Fitting an antibody to a charged face of a RelE/ParE toxin

How does an antibody grip a surface where charged side chains and exposed backbone surround a small hydrophobic patch? That is the problem posed by this site on a type II toxin-antitoxin system RelE/ParE family toxin from Methanosalsum natronophilum. All structures and binding effects here are computed rather than measured.

Target sequence: MKRITVNISNEAYSTLNEYKAINDLETVDDALDQIILTHTEHILPKKRIYKDIYYEIVKEDNIWTVKYYKLNSSENLEQLPTVHRHINRPPEEEIKQDIDRSFYSKESS

Starting antibody Fv: VH: EVQLQQSGAEVVRSGASVKLSCTASGFTLSDFDIHWVKQRPEKGLEWIGWIDTDGDIKYVPKFQGKATMTADTSSNTAYLQLSSLTSEDTAVYYCNAVEDGKPNALDYWGQGTLVTVSA VL: DIVMTQSQKFMSTSVGDRVSITCKASQNVGFTVAWYQQKPGQSPKLMIYSADRRYTGVPDRFTGSGSGTDFTLTISNMQSEDLADYFCQQANGFPVTFGAGTKLELK

Predicted structure:
């Protein structure tokens, strides 16, 4: 569990408490956690893009897997055979470096 | 300043149990994945398992039942308990902290605790 | 389990030499490999992470390389303080595993 300290508007805090009450949750922390987790696709796109490579980050059995995709000739996303696994969630910087090293290494800038 | 201070060396009898501690200073323990590693001179480094930042625990199968990892957020201390000690448990034990969202590597090491199992 | 193999257990070297320590993974681990230095009586120290990235404070003479299954730690212009055990480690999957180590010795 991560502990953070943040400043939010009074309106945002009031909304969190209302969400907590409607959903019969014990704490504002539970409300915030549930809001973030149930709205992930509105907050973060499921697949992100760097150069022409789409990628997604999935946690499966405590392992973080990065899957890579590229548009095919029919403009559909096709999963690439490359998959990277990490015991910790990789930061975006590391994923971009892995894309550069995996798919663009022969064309160094 | 991030530091991990481990408990002192232990000499314990075969068949007994021992509980090792690892106290964090300069950071909040629950913000880090806590790993435990065993080292014997001729056997190298062996990963025991980890407690992740969500409190989920995973053990390497050979340590399941041998090792018990816990953490106490109020004292900022992680614990490793070793049970049914044998001579194979004589080793140095390290705790490690890995910050979530940082490189997948063990960058913060405790100083190690020597456990010696006597007959 | 992913086995990390360091085929050379000992390497004899001299100050000023270029030394390369190898590590082979039993399966593809991408770039998720780290290298550690350990001197007698001390905890291991992180030197290289993500295959080729130097950790903070690590001298430029230490270089990591490789991907997939074959990894190398290279020390250019070897110094006397570089005499130590060196271990590779993968963090691609459960469980985390280490190589058996390579000890650098003076000729």
């Amino acid at each position: 569990m991560k502990r953070i300290t943040v400043n939010i508007s009074n309106e945002a805090y009031s909304t969190l408490n209302e969400y907590k009450a409607i959903n019969d949750l014990e704490t504002v922390d539970d409300a915030l956690d549930q809001i973030i987790l149930t709205h992930t696709e509105h907050i973060l796109p499921k697949k992100r893009i760097y150069k022409d490579i789409y990628y997604e980050i999935v946690k499966e059995d405590n392992i973080w897997t990065v899957k890579y995709y590229k548009l095919n000739s029919s403009e559909n996303l096709e999963q690439l055979p490359t998959v990277h696994r990490h015991i910790n969630r990789p930061p975006e910087e590391e994923i971009k470096q892995d894309i550069d090293r995996s798919f663009y290494s022969k064309e160094s800038s | 300043e991030v530091q991990l201070q481990q408990s002192g060396a232990e000499v314990v009898r075969s068949g007994a149990s021992v509980k090792l501690s690892c106290t964090a200073s300069g950071f909040t323990l629950s913000d880090f994945d806590i790993h435990w590693v065993k080292q014997r001179p001729e056997k190298g480094l062996e990963w025991i398992g980890w407690i992740d930042t969500d409190g989920d625990i995973k053990y390497v199968p050979k340590f399941q039942g041998k090792a018990t990892m816990t953490a106490d957020t109020s004292s900022n201390t992680a614990y490793l308990q070793l049970s049914s000690l044998t001579s194979e448990d004589t080793a140095v034990y390290y705790c490690n902290a890995v910050e979530d969202g940082k490189p997948n590597a063990l960058d913060y090491w405790g100083q190690g605790t020597l456990v010696t199992v006597s007959a | 389990d992913i086995v990390m193999t360091q085929s050379q257990k000992f390497m004899s070297t001299s100050v000023g030499d270029r030394v390369s320590i190898t590590c082979k993974a039993s399966q593809n681990v991408g770039f998720t490999v780290a290298w550690y230095q350990q001197k007698p009586g001390q905890s291991p120290k992180l030197m290289i992470y993500s295959a080729d990235r130097r950790y903070t404070g690590v001298p430029d003479r230490f270089t990591g390389s490789g991907s997939g299954t074959d990894f190398t730690l290279t020390i250019s212009n070897m110094q006397s303080e570089d005499l130590a055990d060196y271990f590779c480690q993968q963090a691609n999957g459960f469980p985390v595993t280490f190589g058996a180590g390579t000890k650098l010795e003076l000729k």

HC and LC mark the antibody's heavy and light chains, each numbered sequentially.

Does LC Phe94→Leu improve complementarity with the target? Yes, predicted binding improves. In CDR-L3, the phenylalanine only grazes target Ile63, whereas leucine rests against both Ile63 and Ile87. The branched side chain probably fits this hydrophobic patch better than a flat ring. Although HC Thr53 loses a backbone hydrogen bond to target Met1, the mutation is carried forward.

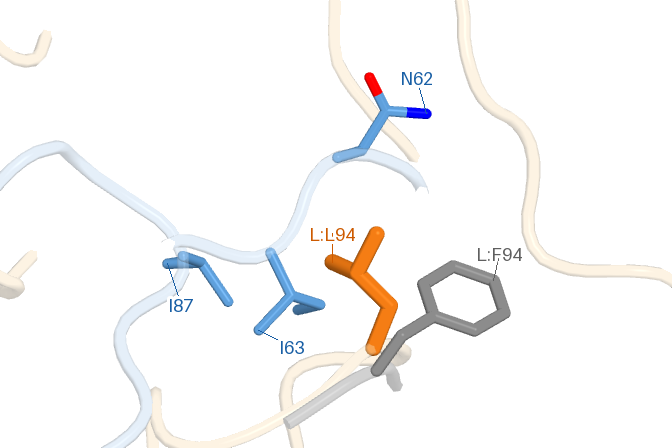
LC Phe94→Leu, with the old side chain gray, the new one orange, and target Asn62, Ile63 and Ile87 blue. These views use one predicted model apiece and draw its polar contacts as dashes; only those that persist from model to model count as bonds in the text.

Which direction does predicted binding move with LC Asn92→Tyr? It stays about flat. The CDR-L3 asparagine brushes target Ile63, Arg85, His86 and Ile87, while tyrosine settles against Arg85. Aromatic rings often pair well with arginine, but this contact alone brings no clear gain, and the best design so far stands.

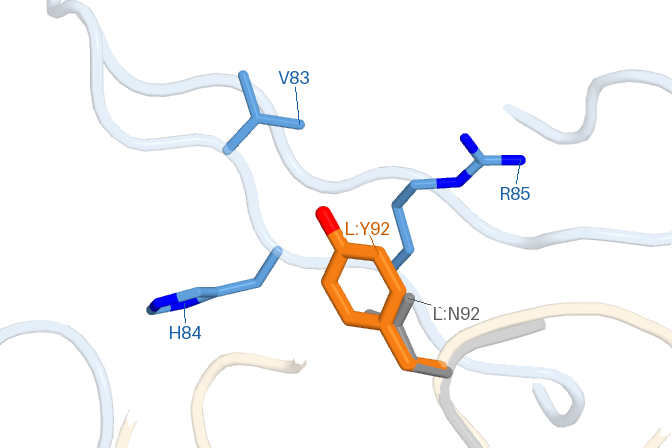
LC Asn92→Tyr beside target Val83, His84 and Arg85.

Does HC Thr53→Ala + LC Ser50→Leu + LC Ala91→Leu push predicted affinity up or down? Down, so the set is dropped. In CDR-L2, serine's hydroxyl hydrogen-bonds to target Glu94 and Arg101. Leucine keeps only a backbone bond to Arg101 and presses hydrocarbon against charged Glu94, a plausible cost. LC Leu91 preserves the contacts with target Ile87, and HC Ala53 loses only a faint touch on target Met1.

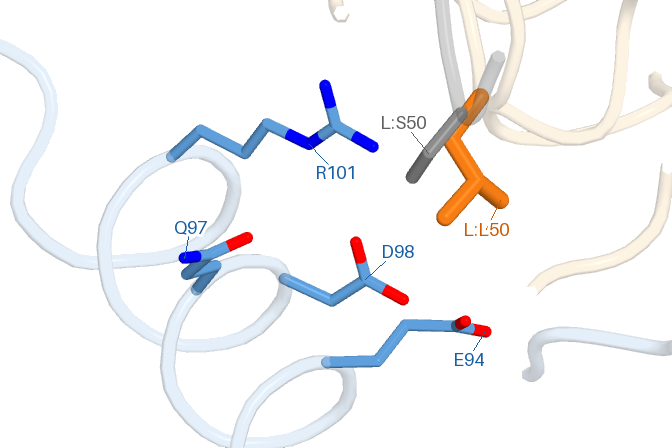
LC Ser50→Leu among target Glu94, Gln97, Asp98 and Arg101.

Would HC Val98→Leu + LC Thr32→Ser + LC Asn92→Tyr make the binder better? Yes, by prediction, and all three are kept. In CDR-H3, valine hardly reaches target Asn88, but the longer leucine meets both Ile87 and Asn88. Nearby, HC Glu99 and Asp100 gain hydrogen bonds to target Asn88 and Arg89 respectively, while HC Asn104 releases Asn88. LC Ser32 retains threonine's bond to the target Arg85 backbone, and LC Tyr92 lies against that arginine. Since tyrosine alone changes little, the resettled CDR-H3 may be responsible, though this step cannot isolate it.

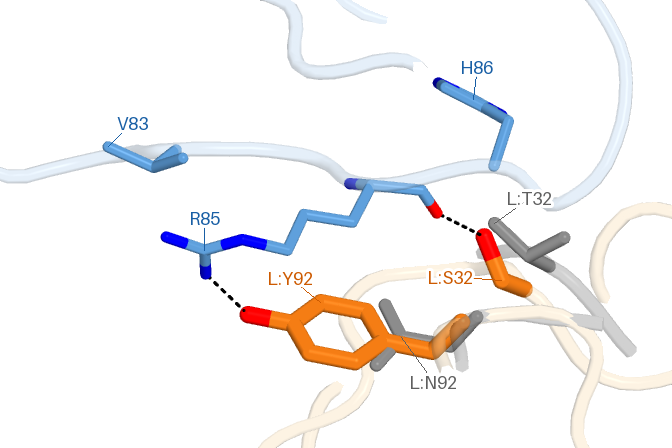
LC Asn92→Tyr + LC Thr32→Ser near target Val83, Arg85 and His86.

The variant HC Pro103→Leu + LC Tyr92→Gln + LC Leu94→Phe beats the best design so far: agree or disagree? Disagree; it is predicted to bind far worse and is discarded. HC position 103 trades a backbone bond to target Asn88 for contact with Glu94, and its neighbours lose bonds to target Asn88 and His86. LC Gln92 adds bonds to the target backbone, but LC Phe94 scarcely reaches target Ile63. A loosened CDR-H3 and poorer hydrophobic fit may both contribute.

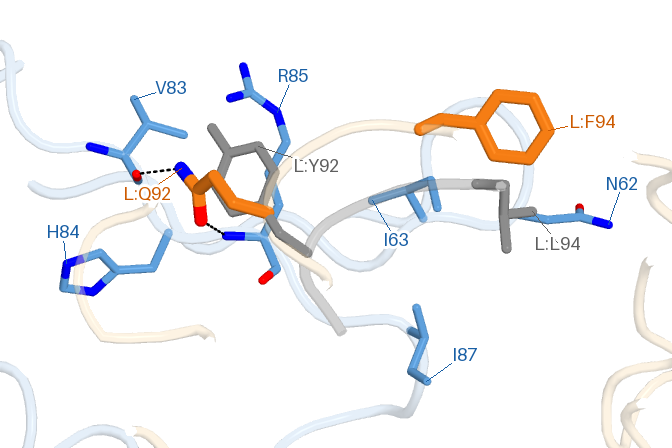
LC Tyr92→Gln + LC Leu94→Phe with target Ile63, Val83, Arg85 and Ile87.

What's the verdict on HC Gly101→Ser + LC Phe31→Ala + LC Tyr92→Gln? Unfavourable, with far weaker predicted binding, so nothing is kept. The variant cannot be placed reliably, leaving only the old contacts as evidence. LC Phe31, in CDR-L1, spans target His84, Asp98 and Arg101, a surface alanine is probably too small to cover. The other mutations alter residues that hold target Arg89 and Arg85.

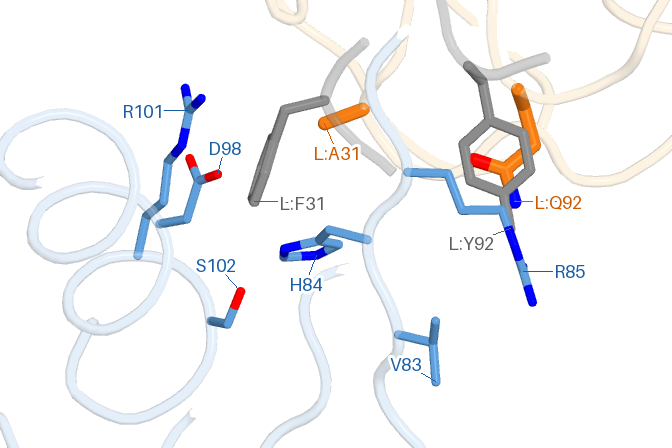
LC Tyr92→Gln + LC Phe31→Ala, overlaid on the earlier design's pose, near target His84, Arg85, Asp98 and Arg101.

Does HC Leu98→Gln + LC Phe31→Arg + LC Tyr92→Gln improve the fit? No, computed binding worsens sharply, and the set is rejected. Three side chains that supply packing all become more polar, and LC Arg31 could bring positive charge near target Arg101. With no dependable model of the new complex, these explanations remain guesses.

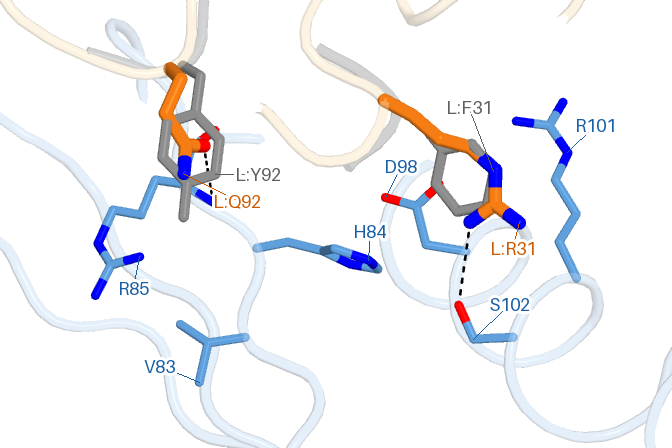
LC Phe31→Arg + LC Tyr92→Gln with target His84, Arg85, Asp98 and Arg101.

Which way does predicted binding move with HC Leu98→Ile + LC Ser32→Gln + LC Gly93→Asn? Downward, and none is retained. Isoleucine gives up leucine's close contact with target Ile87 and Asn88. Like the original valine, it branches near the backbone, which may limit its reach. LC Gln32 exchanges the bond to the target Arg85 backbone for bonds to His86 and Glu94, while LC position 93 stays peripheral.

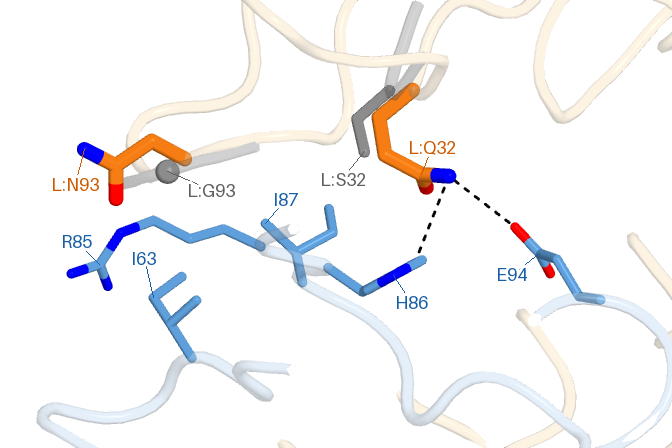
LC Ser32→Gln + LC Gly93→Asn near target Ile63, Arg85, His86 and Glu94.

Would you expect HC Asp100→Asn + LC Tyr92→Lys + LC Leu94→Lys to push affinity up or down? Far down in the prediction, so the set is dropped. HC Asn100 holds target Arg89 just as aspartate does. However, LC Lys92 puts positive charge beside target Arg85, and LC Lys94 sets a charged side chain against hydrophobic Ile63. Repulsion and the cost of stripping water from lysine are likely penalties.

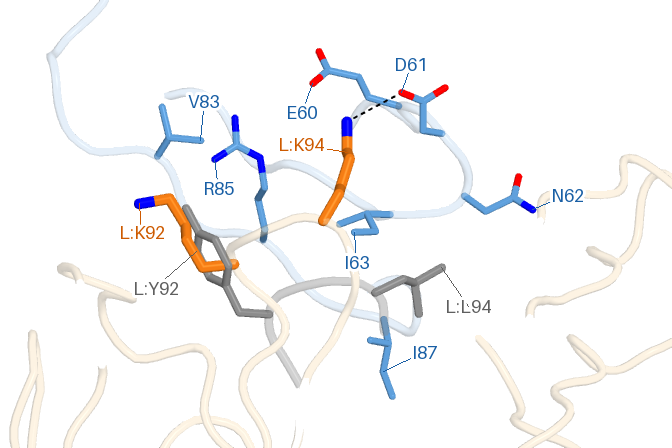
LC Tyr92→Lys + LC Leu94→Lys beside target Ile63, Arg85 and Ile87.

Would HC Asp31→Thr + HC Asn104→Leu + LC Ala91→Gly make the binder better? Probably not; it looks far worse in the computation and is set aside. Its placement is uncertain, but threonine cannot reproduce the CDR-H1 aspartate's salt bridge with target Lys2. Nor can leucine make asparagine's side-chain hydrogen bonds to target His86 and the Ile87 backbone. Glycine, meanwhile, removes a methyl group that touches Ile87.

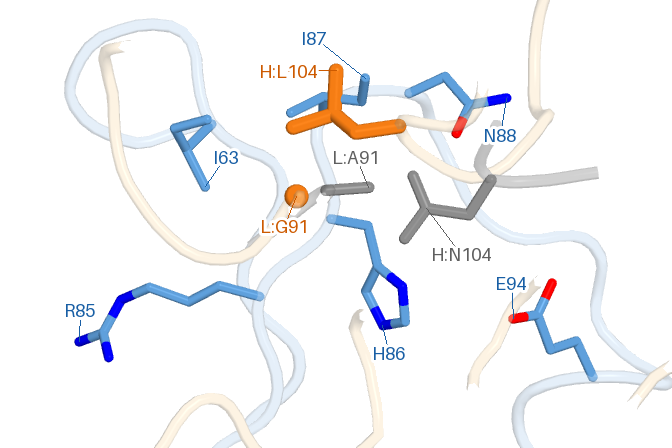
HC Asn104→Leu + LC Ala91→Gly, overlaid on the earlier design's pose, near target His86, Ile87 and Asn88.

HC Pro103→Trp + LC Phe31→Tyr + LC Leu94→Phe outdoes the best design so far: agree or disagree? Disagree; modelled binding is much weaker, and nothing carries over. Tryptophan reaches target Pro91, but CDR-H3 loses hydrogen bonds to Asn88 and Arg89. LC Tyr31 bonds to the target Arg101 backbone while leaving His84 and Asp98, and LC Phe94 abandons target Ile63. Any of these losses could matter.

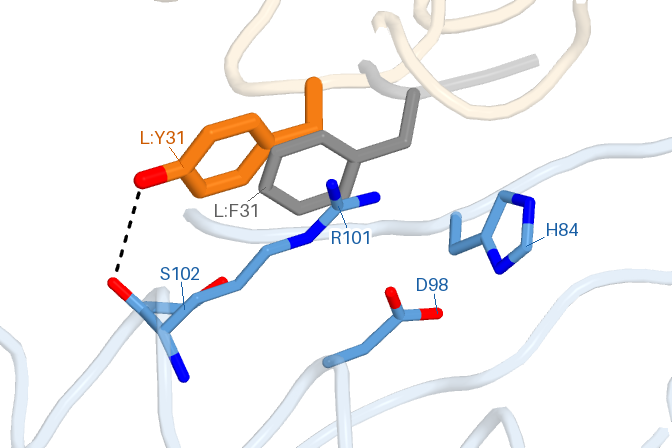
LC Phe31→Tyr among target His84, Asp98, Arg101 and Ser102.

What's the verdict on HC Gly101→Met + LC Phe31→Glu + LC Asp52→Trp? Strongly unfavourable for predicted binding, so it is rejected. The salt bridge to target Arg101 passes from LC position 52 to Glu31, with tryptophan simply leaning on the arginine. Phenylalanine's broad contact disappears, as does LC Ala91's backbone bond to target Ile87. HC Met101 keeps its backbone bond to target Arg89, so suspicion falls on the LC pair.

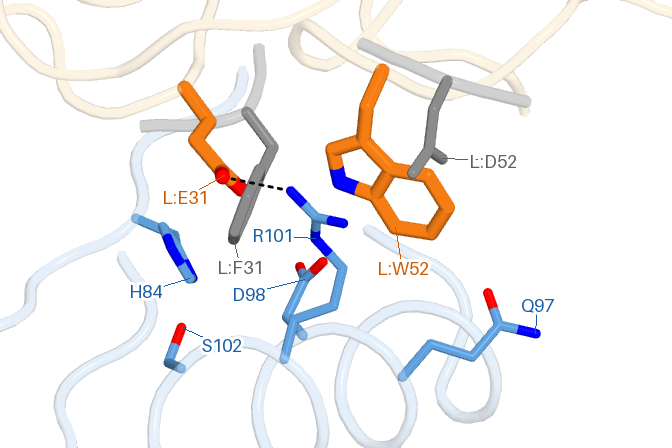
LC Phe31→Glu + LC Asp52→Trp with target His84, Asp98 and Arg101.

Does LC Arg53→Tyr improve complementarity? No, predicted binding worsens greatly, and arginine stays. In CDR-L2, arginine hydrogen-bonds to target Gln97 but sits near the like charge of Arg101. Tyrosine removes that charge, keeps the bond and adds packing against target Glu94 and Arg101. Some CDR-H3 contacts with target Ile87 and Asn88 slip, but the contacts do not clearly explain so large a loss.

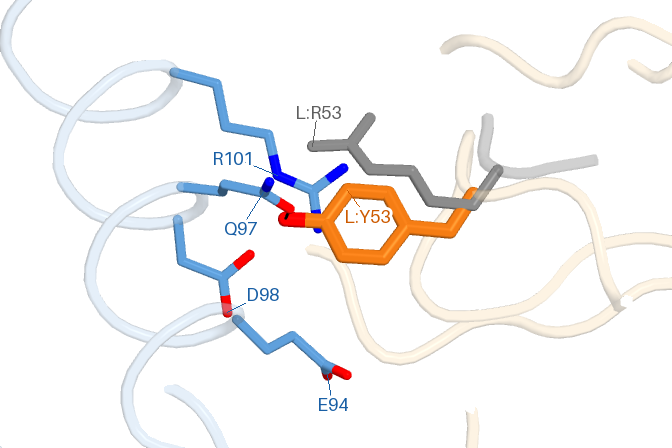
LC Arg53→Tyr beside target Glu94, Gln97 and Arg101.

Which direction does computed binding move with HC Gly101→Met? Essentially nowhere, so glycine remains. The bond to target Arg89 runs between backbones and survives. Methionine adds contact with target Arg89 and Pro91, while HC Asn104 loses its bond to His86. This tolerance supports blaming the LC mutations that accompany methionine in the earlier step.

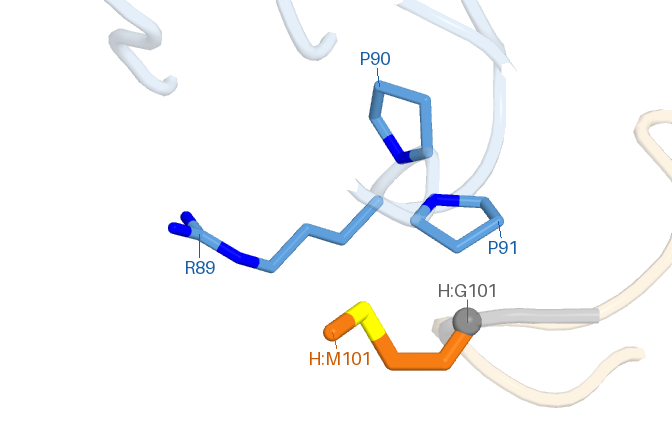
HC Gly101→Met beside target Arg89, Pro90 and Pro91.

Does LC Asp52→Glu push predicted affinity up or down? Neither, it seems, and aspartate stays. Both acids form a salt bridge with target Arg101, and the longer glutamate also lies against it. The extra reach apparently adds little once the charges are paired.

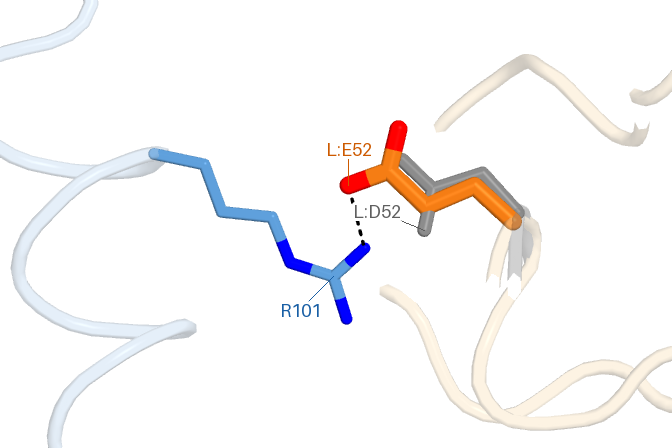
LC Asp52→Glu facing target Arg101.

Would HC Asp33→Asn + HC Asp100→Glu + LC Ala91→Gly make the binder better? Yes, according to the prediction, and all three are carried forward. In CDR-H1, Asp33 only skims target Ile87, whereas asparagine hydrogen-bonds to Asn88. HC Glu100 keeps hold of target Arg89 and also reaches Asn88. LC Gly91 loses packing against target Ile87 but preserves the backbone bond. The new Asn88 contacts may outweigh the bonds to it lost by HC Lys102 and Pro103, though no single mutation can take the credit.

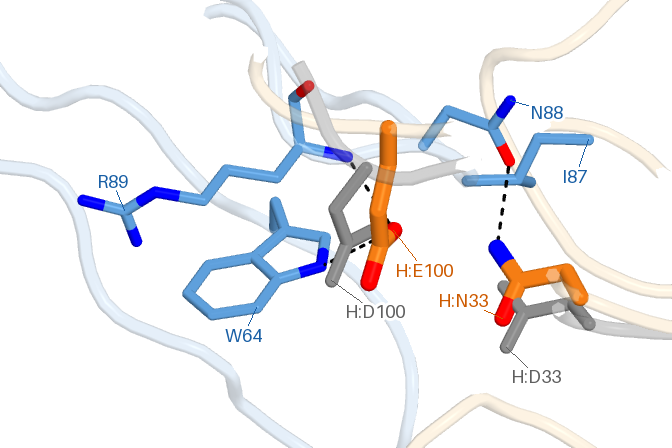
HC Asp100→Glu + HC Asp33→Asn near target Trp64, Ile87, Asn88 and Arg89.

HC Thr53→Asn + HC Glu100→Lys + LC Tyr92→Arg improves on the best design so far: agree or disagree? Disagree; predicted binding is far worse, and the set is dropped. No trustworthy complex emerges, but HC Lys100 and LC Arg92 replace residues touching target Arg89 and Arg85, so repulsion is plausible. HC Thr53, in CDR-H2, has only a glancing contact with target Lys59 to lose.

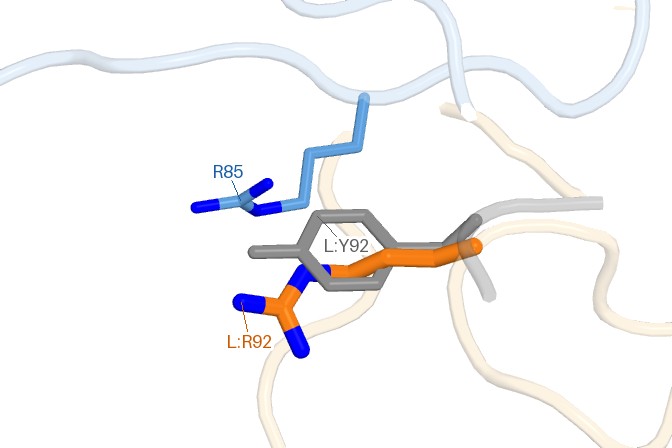
LC Tyr92→Arg, overlaid on the earlier design's pose, beside target Arg85.

The best design overall carries HC Asp33→Asn + HC Val98→Leu + HC Asp100→Glu + LC Thr32→Ser + LC Ala91→Gly + LC Asn92→Tyr + LC Phe94→Leu. It is predicted to bind far better than the start, with a confidently modelled interface.

Final sequence: VH: EVQLQQSGAEVVRSGASVKLSCTASGFTLSDFNIHWVKQRPEKGLEWIGWIDTDGDIKYVPKFQGKATMTADTSSNTAYLQLSSLTSEDTAVYYCNALEEGKPNALDYWGQGTLVTVSA VL: DIVMTQSQKFMSTSVGDRVSITCKASQNVGFSVAWYQQKPGQSPKLMIYSADRRYTGVPDRFTGSGSGTDFTLTISNMQSEDLADYFCQQGYGLPVTFGAGTKLELK

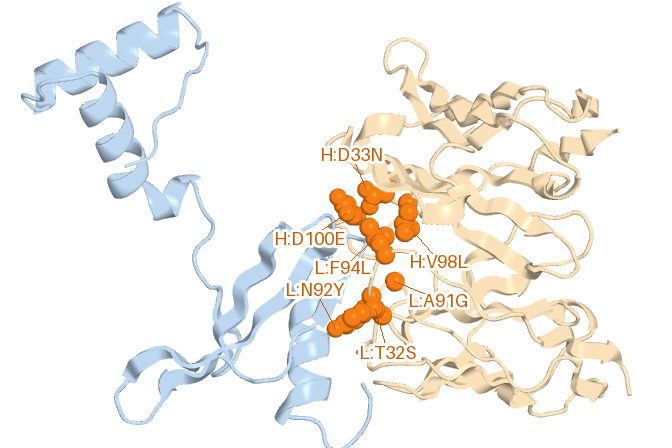
The final complex, with the target pale blue, the binder pale orange and side chains that differ from the start as orange spheres.

What does this target want from a binder? The predictions favour hydrogen bonds along its Arg85 to Arg89 stretch, supplied by small residues at LC 32 and 91, by HC Asn33 and by HC 99 to 101. They favour leucine at LC 94 against target Ile63 and Ile87, with HC Trp50 also covering Ile87 and HC Leu98 meeting Asn88. Along the target helix, they favour LC Phe31 for packing, LC Ser50 for hydrogen bonds, an acid at LC 52 for Arg101, and LC Arg53 beside Gln97. HC Asp52 and Asp54 pair with target Lys59.

The predictions argue directly against tyrosine at LC 53 and phenylalanine at LC 94. Less certainly, since the evidence comes from combined mutations, they discourage replacing LC Phe31 or HC Pro103, and placing positive charge beside target Arg85 or Arg89.